Side-chain replacements in a nanobody against a DUF1330 protein

The target is a DUF1330 domain-containing protein from Phycisphaerales.

Target sequence: MTQSRFELLVGLHVTDQDVYATYRKMMMPILEKYKGSFTYDFAVDQNFTSGAEHPINRLFVITFPDEQGRSQFFNDPDYKQVREKWFNPAVAGATIISSWITT

Starting nanobody, numbered sequentially like the target: QVQLQESGGGLVQAGDSLRLSCTTSGSTSSIKAMGWFRQAPGEEREFGASISKGGSTNYADSVKGRFTISRDNAKNTVYLQMNSLKAEDTAVYYCAANFYYSNVYAEDYDYWGQGTQVTVSS

All structures and binding effects here were predicted from computer models of the interface, not measured.

Design 1. Versus the starting nanobody, the F99R variant was predicted to be the stronger binder. Phe99, in CDR3, had no consistent target contact, whereas arginine formed a salt bridge with target Glu84 and lay against Asn88. Putting an idle position to work apparently outweighed losing the salt bridge from binder Asp110 to target Arg83. F99R was carried forward.

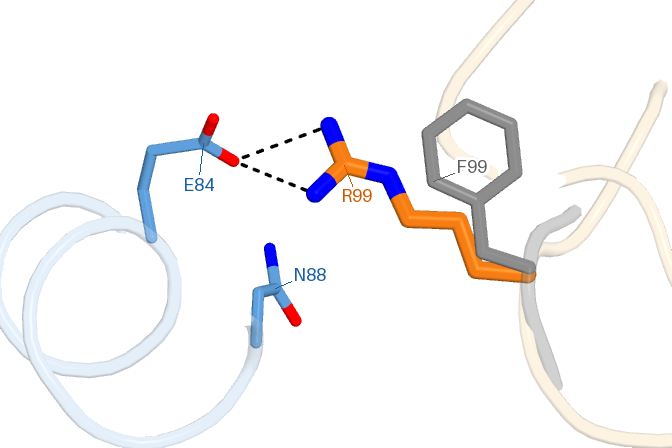
F99R beside target Glu84 and Asn88, with the old side chain gray, the new one orange and target residues blue. Each close-up shows one of several predicted models, with close polar atoms joined by dashes; the text goes by what most predictions agree on, which may be fewer bonds.

Design 2. In the model, Y105F bound much less strongly than the best design so far. Tyr105, in CDR3, had rested against target Phe6, Glu67, Arg70 and Ile96 and hydrogen-bonded to Glu67. The variant could not be placed reliably. Phenylalanine lacks only the hydroxyl, so that group probably mattered in this partly polar site.

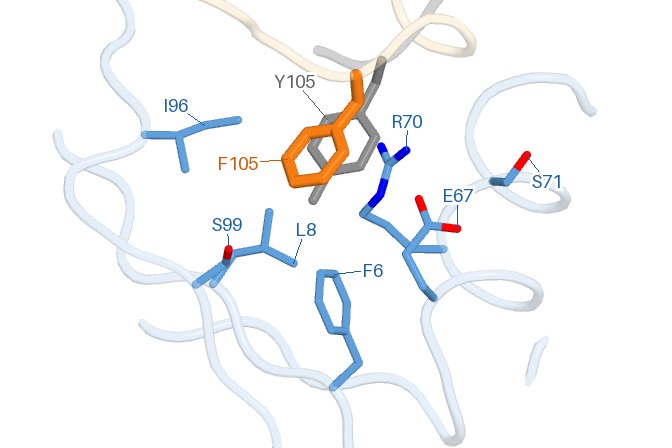
Y105F with target Phe6, Leu8, Glu67, Arg70, Ser71, Ile96 and Ser99.

Design 3. R99Y was dropped, with worse predicted binding. Arg99 had reached target Glu84 and Asn88, but tyrosine yielded no dependable complex. Like the original phenylalanine, a neutral ring may be a poor substitute for a long, flexible, positive side chain here.

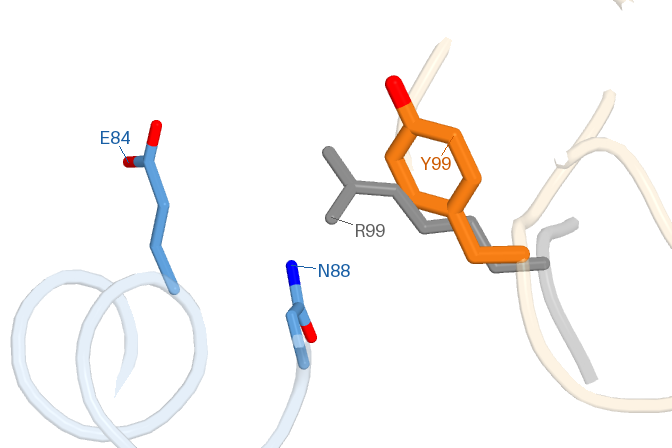
R99Y near target Glu84 and Asn88.

Design 4. With G54D on the binder, computed affinity fell sharply. Gly54, in CDR2, had hydrogen-bonded through its backbone to Glu53 in a target loop. The variant's placement was uncertain, but aspartate could both repel that glutamate and restrict a backbone shape that glycine allows.

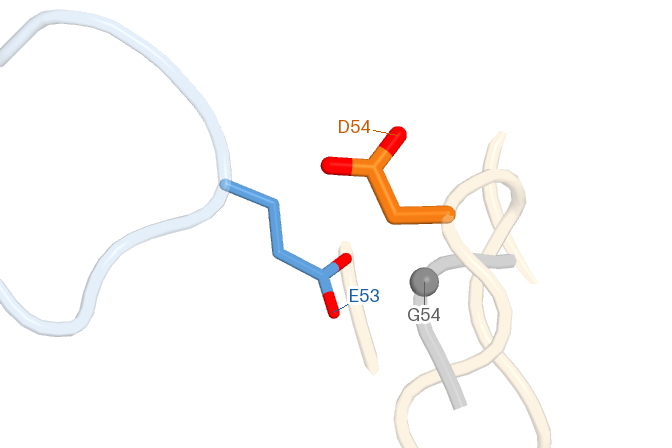
G54D beside target Glu53.

Design 5. The D108V variant was predicted to engage the target far more weakly than the best design so far. Asp108, in CDR3, had formed a salt bridge with Arg70 on a target helix, and no trustworthy arrangement emerged with valine. It gave up the charge and, being short and branched near the backbone, perhaps reached nothing in return.

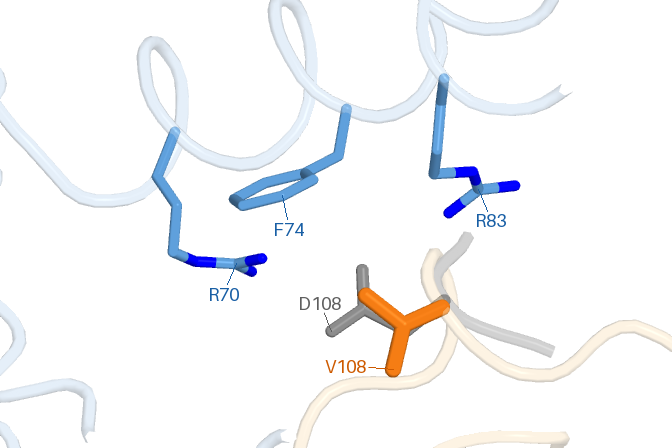
D108V with target Arg70, Phe74 and Arg83.

Design 6. Against the best design so far, Y100R was probably a much weaker binder. Tyr100, in CDR3, had touched target Phe87, Asn88, Val91, Gly93 and Ala94, with a hydrogen bond to Asn88. Arginine left the binding mode unresolved. This largely nonpolar patch likely suits a broad ring better than a charged group.

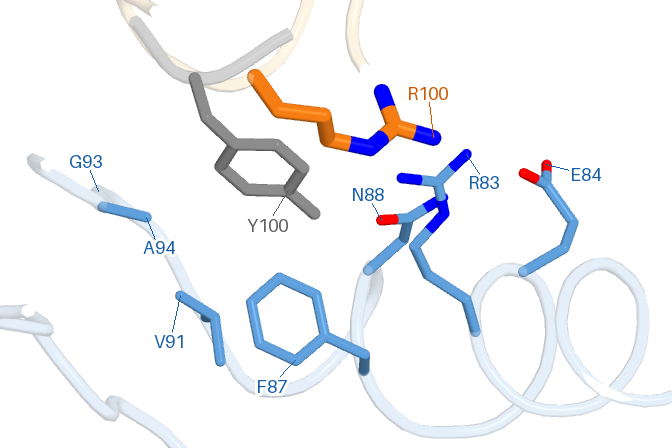
Y100R among target Arg83, Glu84, Phe87, Asn88, Val91, Gly93 and Ala94.

Design 7. Modelled binding of R99E was far weaker than that of the best design so far. No reliable complex was obtained. Reversing the charge would turn Arg99's attraction to target Glu84 into repulsion, which may explain why glutamate fared even worse than tyrosine.

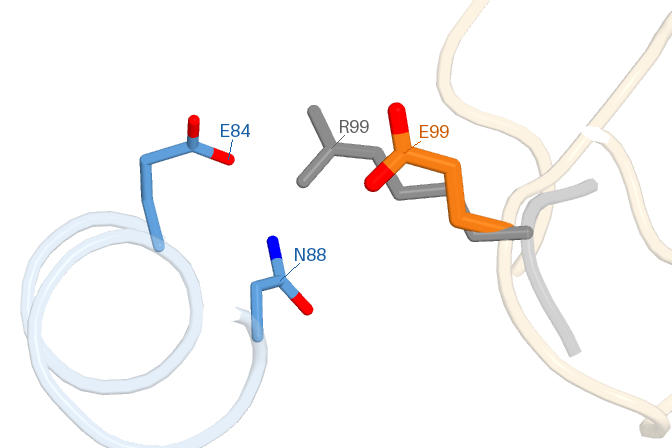
R99E laid onto the earlier design's pose, near target Glu84 and Asn88.

Design 8. Y105T was discarded, as its predicted binding was much worse. It too lacked a credible placement. Threonine has a hydroxyl, but is presumably too short to bring it to target Glu67 or cover Phe6 and Ile96 as tyrosine did. With Y105F, this suggested that ring and hydroxyl were needed together.

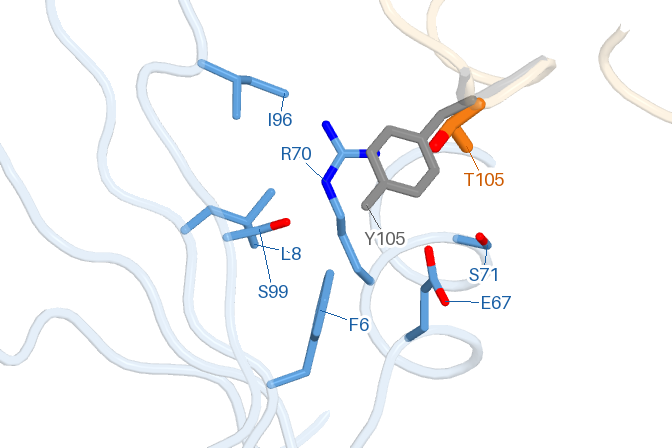
Y105T laid onto the earlier design's pose, with target Phe6, Leu8, Glu67, Arg70, Ser71, Ile96 and Ser99.

Design 9. With D108L, predicted affinity rose above the best design so far. The salt bridge to target Arg70 gave way to packing against Phe74 and Arg83, which leucine plausibly reached better than the shorter valine. Nearby, binder Arg99 exchanged its Glu84 salt bridge for a hydrogen bond to the Asn88 backbone. Binder Tyr100 lost its Asn88 hydrogen bond but gained target Thr95 and Ile96, while binder Tyr101 stopped packing against Ala94. The benefit may therefore include this resettling of CDR3. D108L was kept alongside F99R.

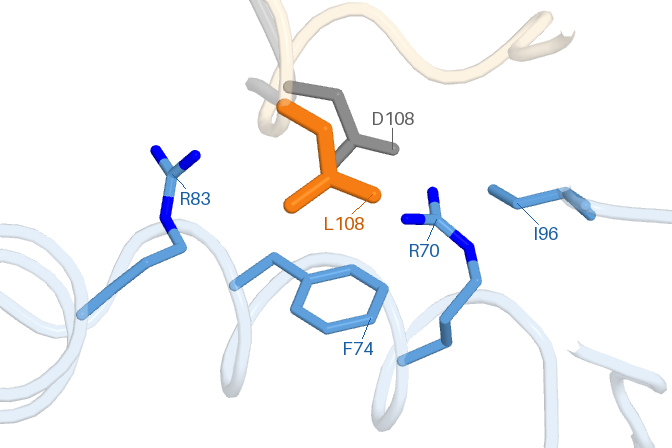
D108L with target Arg70, Phe74, Arg83 and Ile96.

Design 10. In the prediction, S52H engaged the target far less strongly than the best design so far. Ser52, in CDR2, had hydrogen-bonded to target Glu53, and the variant could not be positioned with confidence. Histidine can also donate a hydrogen bond, but its ring may be too bulky here.

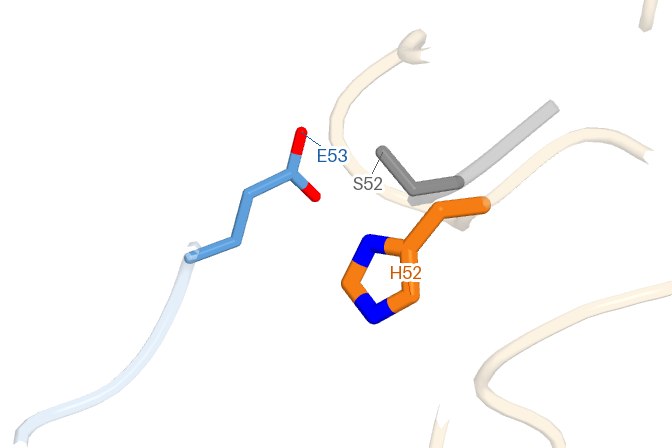
S52H beside target Glu53.

Design 11. Compared with the best design so far, Y100W was probably a much stronger binder. Tryptophan kept tyrosine's contacts with target Phe87, Ala94, Thr95 and Ile96 and also reached Val10 on a strand. The larger ring likely filled the hydrophobic space more completely. The binder's Asp110 salt bridge to target Arg83, which came and went between models, was lost. Y100W joined F99R/D108L.

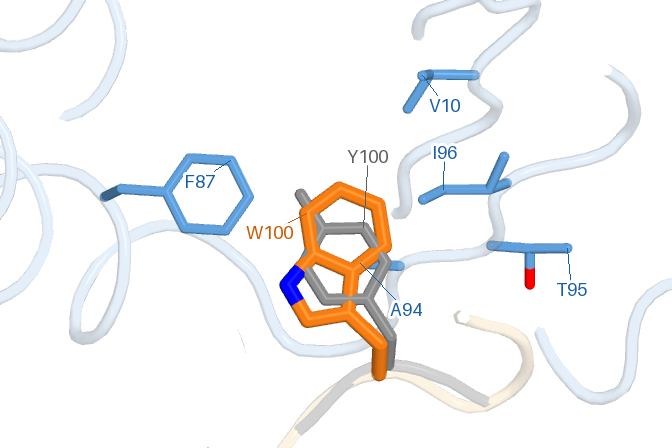
Y100W against target Val10, Phe87, Ala94, Thr95 and Ile96.

Design 12. S52G was computed to bind less strongly than the best design so far. Glycine lost serine's hydrogen bond and hardly met target Glu53. The backbones of binder Lys53, Gly55 and Ser56 gained hydrogen bonds to that glutamate, evidently without making up the difference. Together with S52H, this pointed to a small side chain with a hydroxyl.

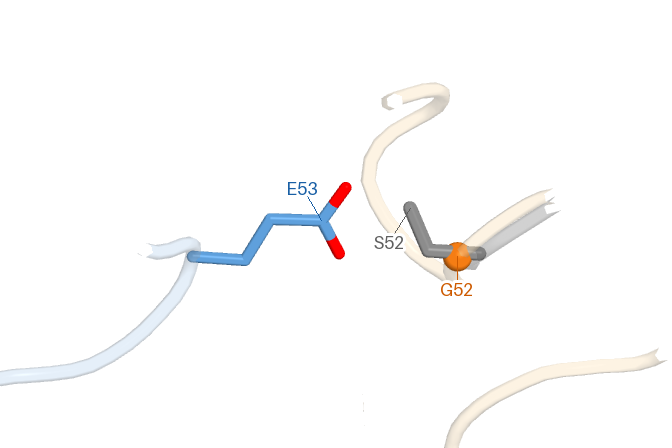
S52G beside target Glu53.

Design 13. Y101L was set aside, with much poorer predicted binding. Tyr101, in CDR3, had lain against target Glu53, His54 and Gly93. Leucine kept Glu53 and the backbone hydrogen bond to Ala94, and added Thr95 packing and a backbone bond to Ile96, but lost His54 and Gly93. Binder Ser102 also lost its hydrogen bonds to Ile96, and binder Trp100 its Thr95 contact. The ring may help hold CDR3 in register along this target strand.

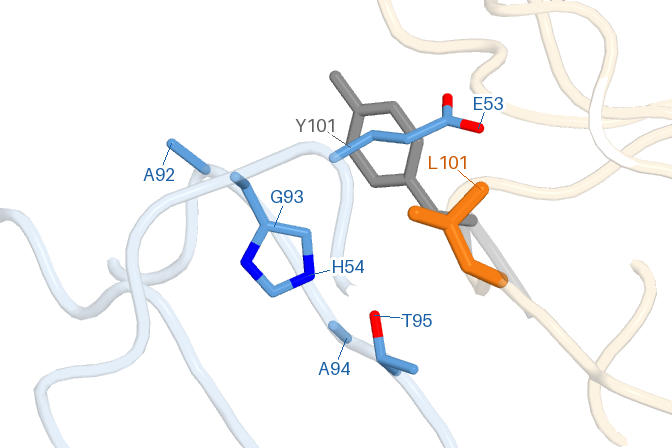
Y101L with target Glu53, His54, Ala92, Gly93, Ala94 and Thr95.

Design 14. With L108Q, expected affinity dropped far below the best design so far. Glutamine still touched target Phe74 but no longer Arg83. Its polar amide probably suited this spot less well than leucine's hydrocarbon end, and it lacked the charge that aspartate had offered target Arg70.

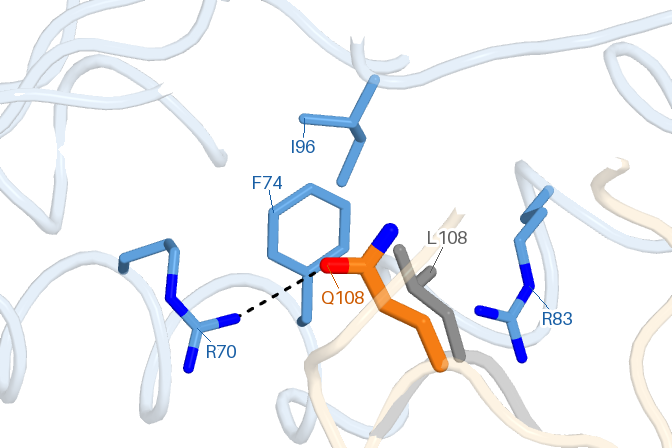
L108Q with target Arg70, Phe74, Arg83 and Ile96.

Design 15. The N103L variant was modelled as engaging the target much more weakly than the best design so far. Asn103, in CDR3, had sat against target Ile96, which leucine only grazed despite being more hydrophobic. The binder's Asp110 salt bridge to target Arg83 returned without rescuing it. These contacts do not explain so large a loss.

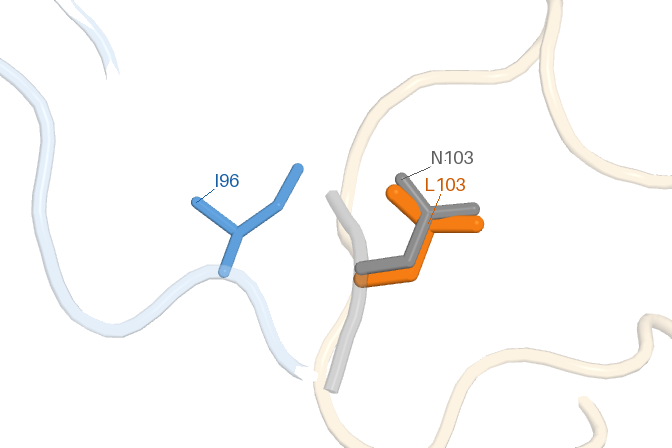
N103L beside target Ile96.

Design 16. Relative to the best design so far, Y105R was probably a far weaker binder. By now Tyr105 contacted target Phe6, Leu8, Arg70 and Ile96, and its hydrogen bond went to Ser99. Arginine gave no convincing complex. It would remove the ring and put a positive charge beside target Arg70, both plausibly harmful.

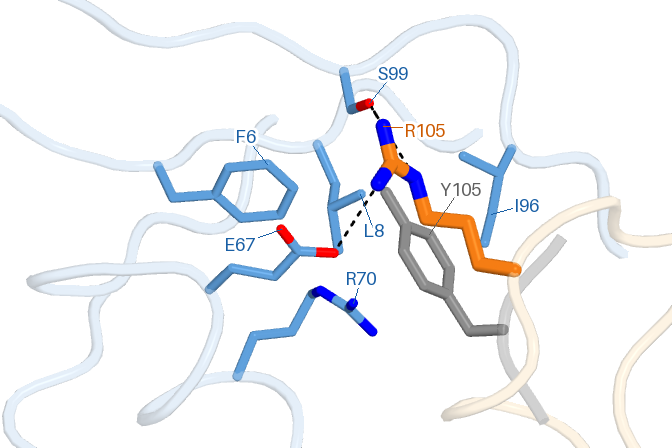
Y105R with target Phe6, Leu8, Glu67, Arg70, Ile96 and Ser99.

The best design overall was F99R/Y100W/D108L, from design 11, with a confidently modelled interface and far better predicted binding than the starting nanobody.

Final sequence: QVQLQESGGGLVQAGDSLRLSCTTSGSTSSIKAMGWFRQAPGEEREFGASISKGGSTNYADSVKGRFTISRDNAKNTVYLQMNSLKAEDTAVYYCAANRWYSNVYAELYDYWGQGTQVTVSS

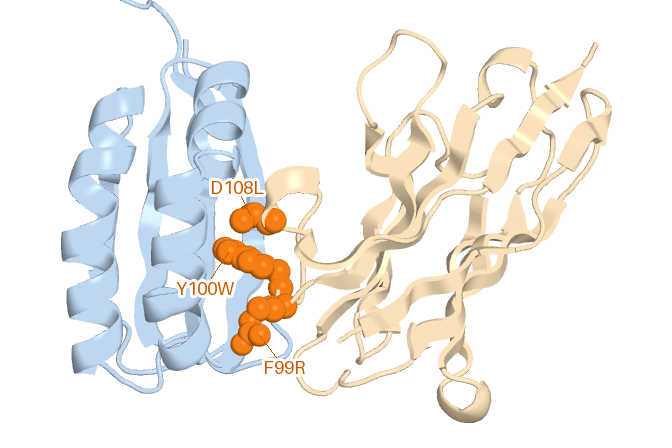
The whole final complex, with the target pale blue, the binder pale orange and the side chains that differ from the start as orange spheres.

For this target, the predictions favor a CDR3 that covers nonpolar surface with well-fitted side chains. That means tryptophan at binder position 100 against target Val10, Phe87 and Ala94 to Ile96, and leucine at 108 against target Phe74 and Arg83. They favor tyrosine at 101, whose backbone pairs with the target strand alongside Ser102, and at 105, where both ring and hydroxyl appear necessary. Arginine did best at 99, near target Asn88, and asparagine beat leucine at 103. Binder Glu107 supplied the salt bridge to target Arg70, though it was never varied. In CDR2, small residues (Ser52, Gly54 and the untested Ser56) hydrogen-bonded to target Glu53.

The predictions argue against acids at binder positions 54 and 99, arginine at 100 or 105, enlarging or removing the Ser52 side chain, shrinking either tyrosine, and valine or glutamine at 108. Salt bridges alone were a poor guide, since every replacement that was kept came with the loss of at least one.